# Designing a minibinder against a Sphingobium LysR family regulator

The target is a LysR family transcriptional regulator from an unclassified Sphingobium.

Target sequence: MMQNSHANFSSEPKPRRSQIPANQTREIEALRTFRLLWLETFVAVAFNGSITAAGKALGLNQSNATRQIQALEKWLGQKLLVRTKPVELTPVGEDFVAIAHNLLDSLADARARRKALPTDPDYIPVCQRQFEYDDSEIDPSLPKEIRQRIAARMWSF

Starting binder sequence: SDEEYASEMIEIYYRLLQMKKSDPSYQQILFRIMFARLRRLLKKVKGKQREEVEELIESLKELSAEEDEKKFSEKLDEVIEQVAEILKN

Folding the sequences together gives this model.
């Protein structure tokens, strides 16, 4: 009669705890306070050029829409708007709006996929799109210094 | 200054490349970014540079008003070339 006492000491690989950077962990924890309405409000302002108009699009009065923008700026640690007429974006805001728009678009696309069974083998979900631009589109006849500066701009933020 | 001018034209060129890969709602945001930058630049430039900025603003207005997708794509390529010509000089 064989007793099957499975004290198997070393067949399992250990978890790879050291592969996660500490800075990445801190950034994930910061998301606990993050509100999607902040992004929606910011993108709506960028689209409309007006905090009041963005608020109307979202069912928020101007004061409440302003608070959403301020909360996003505080969370990010960067100013995103310049209070002109029409409202303009700061340089950081000009870069961040791409991130904000793509995130919102990805969530909307993910929801749409759940209502339809993707049987098309050519379907590519939004969440698999690259966030970076392909620098092969830069006109090769431009001076080398100019081409390098355009490429560097594509990778900054 | 001439360097500030070149930097702004590089920024506009980059935003036009973004536009080629963007949906219509994001394209509107890009137009607002480019118009804001060009209107600020217009206050700082004179002579040939001022004429180039004025022409570029008009080209972007015509582009933003184009509703036909094929014509929009063709005009976008023309505006990209317009900025490229500025950057070559």
């Amino acid at each position: 009669m064989m007793q099957n006492s499975h004290a198997n000491f070393s067949s399992e690989p250990k978890p790879r705890r050291s592969q996660i950077p500490a800075n990445q962990t801190r950034e994930i924890e910061a998301l606990r306070t993050f509100r999607l309405l902040w992004l929606e409000t910011f993108v709506a302002v960028a689209f409309n050029g007006s905090i009041t108009a963005a608020g109307k699009a979202l069912g928020l009065n101007q004061s409440n829409a302003t608070r959403q923008i301020q909360a996003l700026e505080k969370w990010l640690g960067q100013k995103l708007l310049v209070r002109t007429k029409p409202v303009e974006l700061t340089p950081v805001g000009e870069d961040f709006v791409a991130i904000a728009h793509n995130l919102l678009d990805s969530l909307a696309d993910a929801r749409a996929r759940r209502k339809a069974l993707p049987t098309d083998p050519d379907y590519i979900p939004v969440c698999q799109r690259q966030f970076e631009y392909d620098d092969s589109e830069i006109d090769p006849s431009l001076p080398k210094e100019i081409r390098q500066r355009i490429a560097a701009r594509m990778w900054s933020f | 200054s001439d360097e500030e001018y070149a930097s702004e034209m590089i920024e506009i060129y980059y935003r036009l490349l973004q536009m080629k890969k963007s949906d219509p709602s994001y394209q509107q945001i890009l137009f607002r970014i480019m118009f804001a930058r060009l209107r600020r630049l217009l206050k700082k430039v004179k002579g040939k540079q001022r004429e180039e900025v004025e022409e570029l603003i008009e080209s972007l207005k015509e582009l933003s008003a184009e509703e036909d997708e094929k014509k929009f794509s063709e005009k976008l390529d023309e505006v990209i070339e317009q900025v490229a010509e500025i950057l070559k000089n």

Nothing here has been assayed: all structures and effects on binding are computed predictions.

## Trial 1: K88R

K88, in binder helix 4, hydrogen-bonds to target S141 and rests against S141 and L142. Predicted binding after K88R is about the same, so the starting design remains the current lead. Arginine keeps the hydrogen bond and forms a salt bridge with target D139 but gives up the packing, perhaps an even exchange.

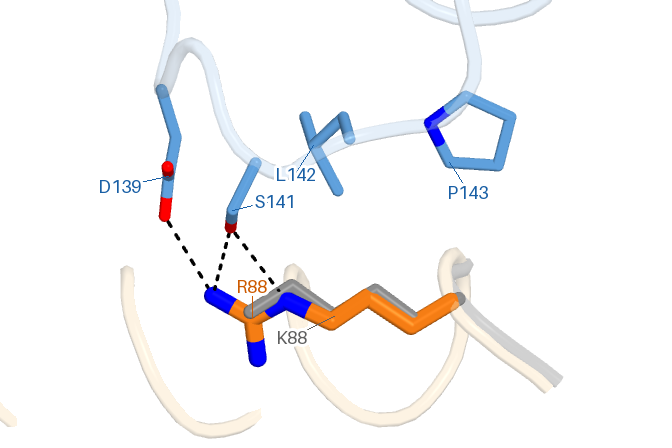
K88R beside target D139, S141 and L142, with the old side chain gray, the new one orange and target residues blue. The close-ups each come from a single predicted structure, whose polar contacts are dashed; only those that persist from model to model count as bonds in the text.

## Trial 2: Q28W/R32E

In binder helix 2, Q28 hydrogen-bonds to the target backbone at F47, and R32 does so at F47 and N48. Due to Q28W/R32E, the modelled interaction is severely undermined. The variant cannot be placed reliably on the target. Lost backbone bonds are a plausible cause, although the two swaps cannot be separated here.

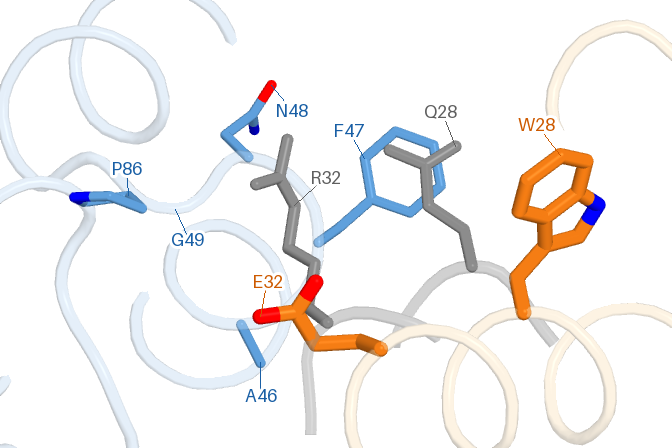
Q28W/R32E, laid onto the earlier design's pose, near target F47, N48 and G49.

## Trial 3: K21R

K21, in binder helix 1, lies against target Y133. Carrying K21R, the binder is predicted to bind about as well as the current lead, and the swap is set aside. Arginine hydrogen-bonds to the target backbone at R129 and E132 and pairs with E137. These added contacts bring no evident benefit, possibly because exposed polar groups are already well satisfied by water.

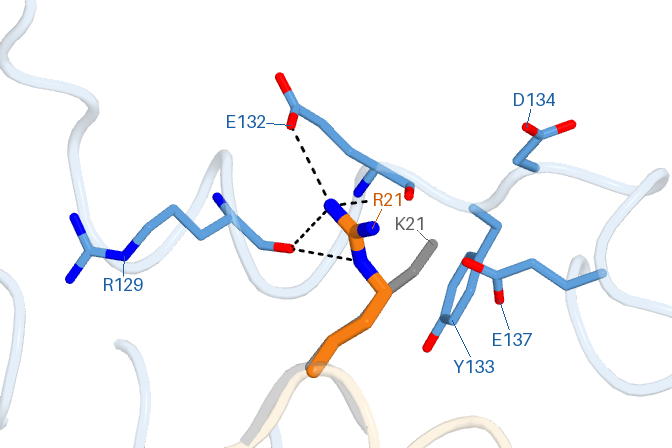
K21R with target R129, E132, Y133 and E137.

## Trial 4: Y14F

Y14, in binder helix 1, sits against target R153 and M154. Predicted binding after Y14F is stronger, and this variant becomes the current lead. Phenylalanine retains those neighbors and also meets target Y133 and F157, while binder Q18 gains contact with F157. This largely nonpolar patch probably suits a ring without a hydroxyl, which is costly to bury.

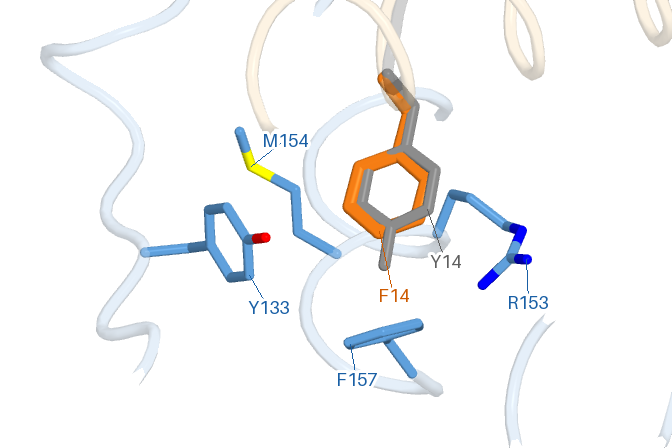
Y14F among target Y133, R153, M154 and F157.

## Trial 5: S25F

S25, early in binder helix 2, touches target F47 and hydrogen-bonds to H101. Due to S25F, the computed interaction is greatly weakened. No dependable bound arrangement emerges. Phenylalanine cannot make serine's hydrogen bond and may be too bulky for the space, despite the aromatic neighbors.

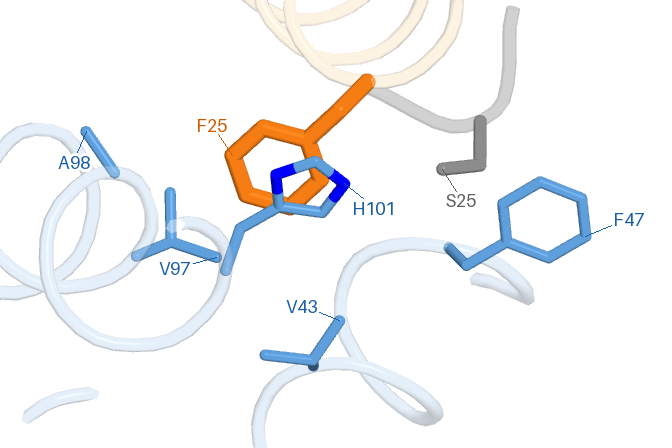
S25F, laid onto the earlier design's pose, near target F47 and H101.

## Trial 6: S7N

S7, in binder helix 1, hydrogen-bonds to target R149. Carrying S7N, the binder is essentially unchanged in predicted binding, and the current lead stands. Asparagine bonds to the same arginine, suggesting that either small polar side chain can supply the accepting oxygen.

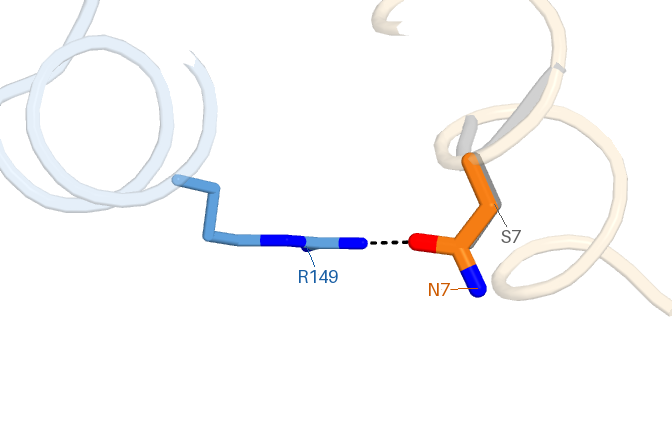
S7N beside target R149.

## Trial 7: Y13H

Y13, in binder helix 1, hydrogen-bonds to the backbone of target D139 and nestles against L142 and I150. Binding after Y13H is predicted to be far weaker. The variant's position on the target is uncertain, so its contacts are unknown. Histidine, shorter and more polar, probably cannot both reach the backbone and cover the hydrophobic surface.

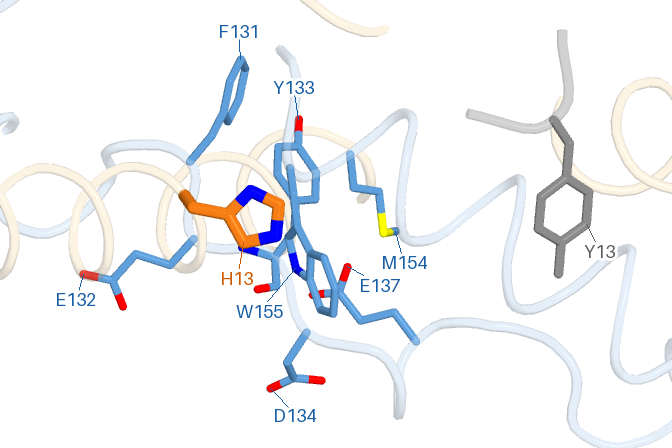
Y13H, laid onto the earlier design's pose, with target Y133, E137 and M154.

## Trial 8: F14M/I33V

Binder F14 contacts target Y133, R153, M154 and F157, while I33, in binder helix 2, contacts target L89 and E94. Due to F14M/I33V, the predicted interaction is badly undermined. Of these partners, methionine keeps only R153 and valine only E94. Hydrophobic packing thins at both sites, and either loss could contribute.

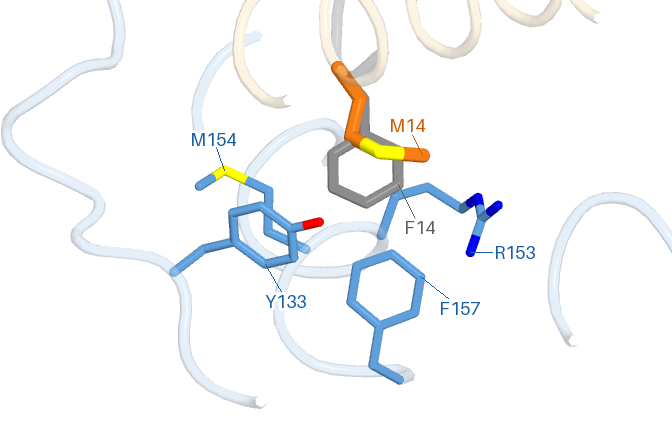
F14M with target Y133, R153, M154 and F157.

## Trial 9: F14G

This swap removes the binder ring that lies among target Y133, R153, M154 and F157. Carrying F14G, the binder is impaired in predicted binding relative to the current lead. Glycine only grazes M154, which supports a role for the ring's packing. The setback is smaller than with F14M/I33V, hinting that I33V contributes to that result.

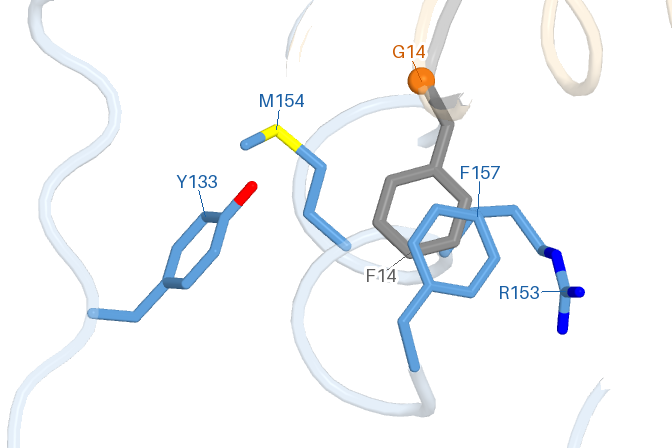
F14G with target Y133, R153, M154 and F157.

## Trial 10: E3H/I33L

E3, in binder helix 1, forms a salt bridge with target R149, and binder I33 leans on target L89 and E94. Modelled binding after E3H/I33L is much weaker. Histidine touches R149 without the salt bridge, leucine keeps isoleucine's partners, and binder I10 loses target I146. The missing charge pair is a likely factor, but altered shape at position 33 cannot be excluded.

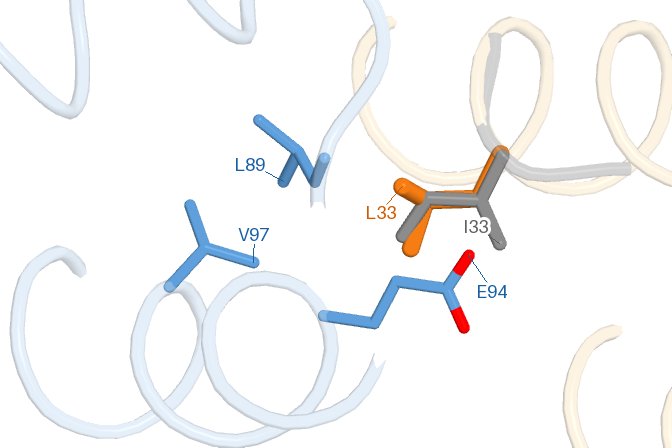
I33L near target L89, E94 and V97.

## Trial 11: K21R/L42K

In the current lead, binder K21 hydrogen-bonds to the backbone of target E132 and pairs with E137. L42, in binder helix 2, has no lasting target contact. Due to K21R/L42K, the predicted interaction is reinforced, and both swaps join Y14F in the current lead.

R21 makes the same contacts as lysine, and K42 remains unengaged, so the contacts do not explain the gain. K21R alone is neutral in the starting design, which may point to L42K or to the combination, but L42K is never tested by itself.

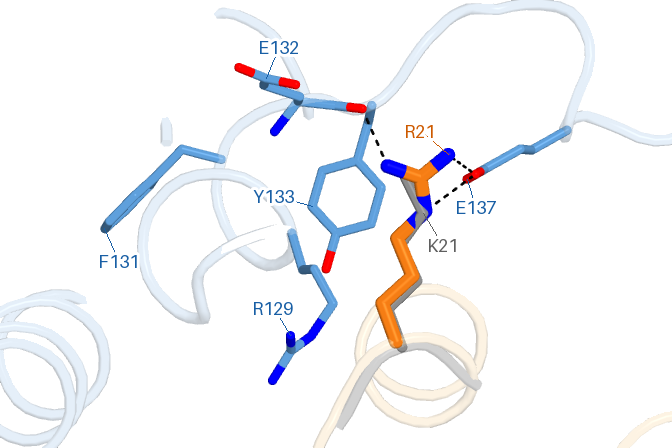
K21R near target E132, Y133 and E137.

## Trial 12: K48R

K48, in binder helix 3, makes no persistent contact with the target. Carrying K48R, the binder is expected to bind much like the current lead, which is retained. Arginine also finds no steady partner, consistent with a neutral swap that preserves charge outside the interface.

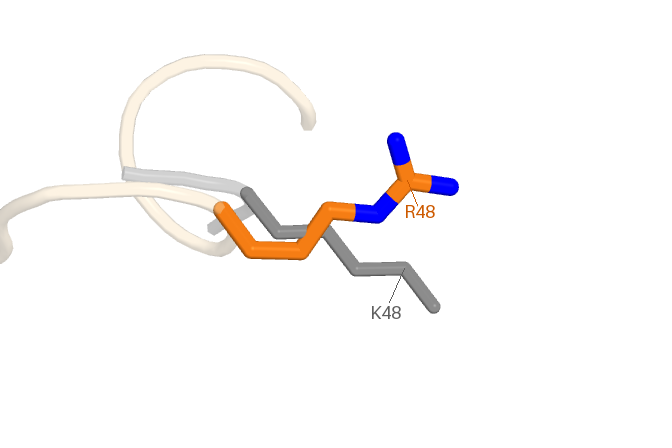
K48R, with no target residue near enough to be drawn.

## Trial 13: K88N

Binder K88 hydrogen-bonds to target S141 and lies along S141 and L142. Computed binding after K88N is weaker. Asparagine merely brushes the target loop from S141 to P143. Since arginine is tolerated here, the position seems to need length, positive charge or both.

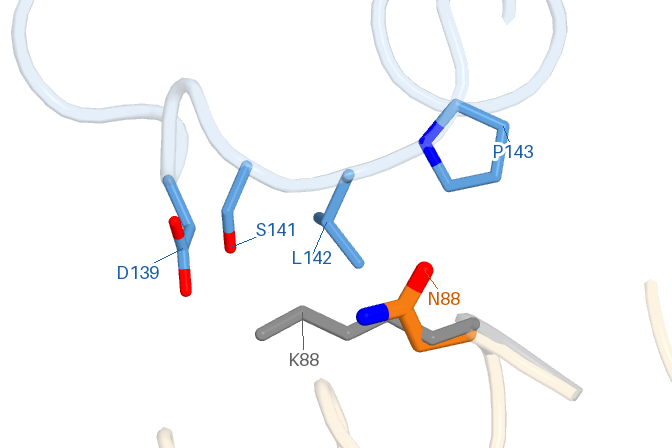
K88N beside target S141, L142 and P143.

## Trial 14: I10L/L87F

I10, in binder helix 1, fits against target I146, R149 and I150, and L87, in binder helix 4, also meets I146. Due to I10L/L87F, the modelled interaction is sharply weakened. L10 retains only I150, F87 shifts to target L142, and binder E3 and S7 lose their bonds to R149. The new shapes appear to disturb the whole patch, though neither swap is isolated.

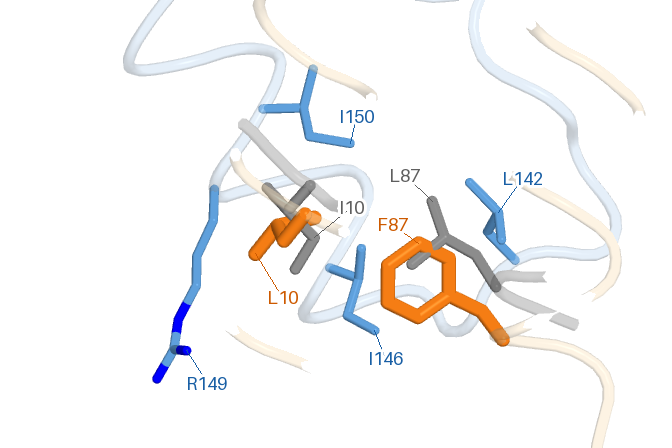
I10L/L87F with target L142, I146, R149 and I150.

## Trial 15: R32L

Binder R32 runs along target F47, N48 and G49, hydrogen-bonding to the backbone of F47 and N48. Carrying R32L, the binder falls far below the current lead in predicted binding. No trustworthy pose results. Neither leucine nor the earlier glutamate can donate side-chain hydrogen bonds to backbone carbonyls, which may explain both outcomes.

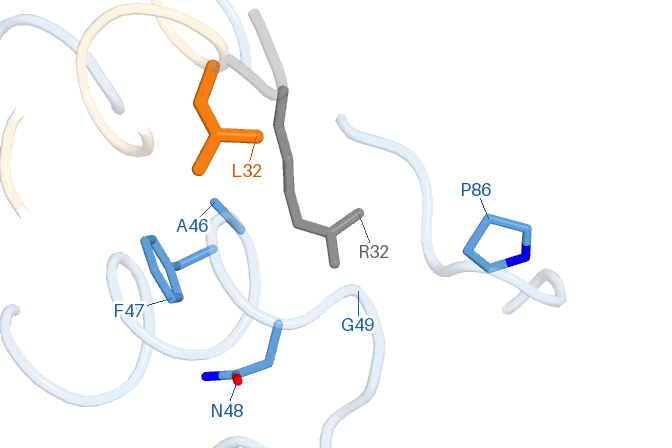
R32L near target F47, N48 and G49.

## Trial 16: A6V/I29L

A6, in binder helix 1, scarcely reaches target R149, while I29, in binder helix 2, presses against target A46, F47 and V97. Predicted binding after A6V/I29L is far weaker. V6 stays marginal, L29 trades V97 for H101, binder Y26 also loses V97, and binder R32 releases target N48. Disturbed packing around position 29 seems the likelier cause, although A6V may share in it.

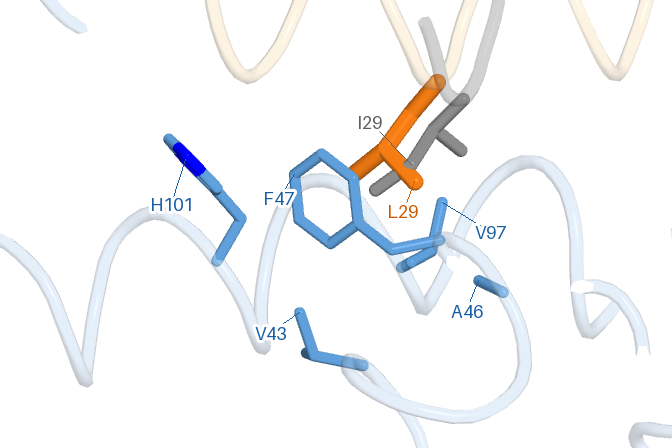
I29L among target A46, F47, V97 and H101.

## Trial 17: E11S

E11, in binder helix 1, forms a salt bridge with target R153 but lies near the target's acidic E94 and D95. Due to E11S, the computed interaction is undermined. Serine offers R153 only a hydrogen bond, and binder S7 loses its bond to target R149. Despite new salt bridges elsewhere, the original pairing apparently matters more than relief from nearby like charges.

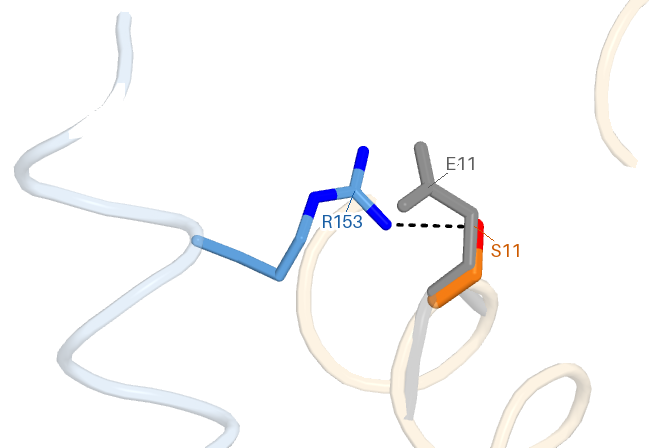
E11S beside target R153.

## Trial 18: Y26M/S64Q

Y26, in binder helix 2, covers target V97, A98 and H101, whereas S64, in binder helix 3, has no stable target partner. Carrying Y26M/S64Q, the binder roughly matches the current lead in predicted binding, and neither swap is kept. Methionine still reaches A98 and H101, and Q64 stays unengaged. A flexible nonpolar chain may supply enough of the ring's packing.

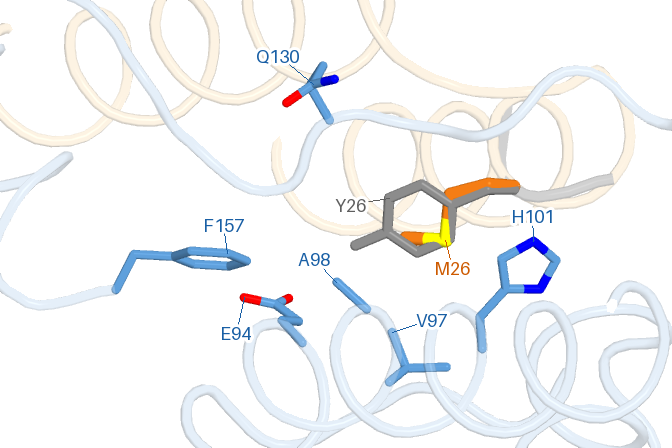
Y26M near target V97, A98 and H101.

## What this target wants from a binder

The best design carries Y14F/K21R/L42K. It is predicted to bind far better than the starting design, and its interface is modelled with confidence.

Final binder sequence: SDEEYASEMIEIYFRLLQMKRSDPSYQQILFRIMFARLRRLKKKVKGKQREEVEELIESLKELSAEEDEKKFSEKLDEVIEQVAEILKN

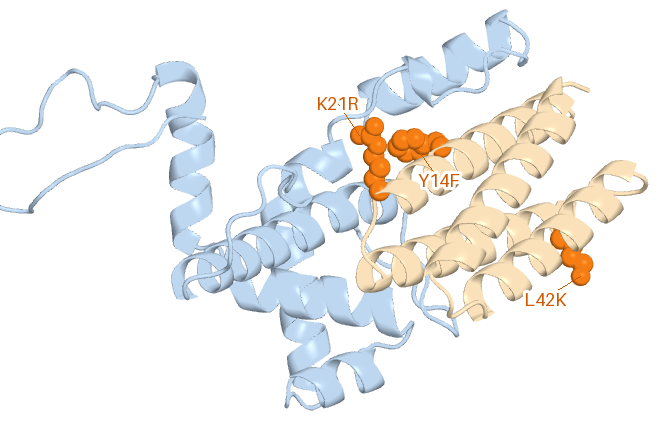
The final complex, with the target pale blue, the binder pale orange and side chains that differ from the start as orange spheres.

Along binder helix 1, the predictions favor phenylalanine at position 14, facing target M154 and F157, and tyrosine at 13, combining hydrophobic packing with a backbone hydrogen bond. They favor glutamate at 11 for target R153, and probably at 3 for R149. Position 7 accepts serine or asparagine, and either lysine or arginine at 21 can pair with target E137.

Along binder helix 2, they favor a small polar residue at 25 and arginine at 32 to engage the target backbone, while 26 appears to accept tyrosine or methionine. Lysine at 42 accompanies a gain that the contacts leave unexplained. In helix 4, position 88 is best served by a long, basic side chain.

The predictions also support keeping binder I10, I29, I33 and L87, although that evidence comes entirely from paired swaps. They argue against adding bulk at 25, removing the ring at 14, shortening the side chains that reach polar partners at 11, 13, 32 and 88, and assuming that similar hydrophobic residues are interchangeable.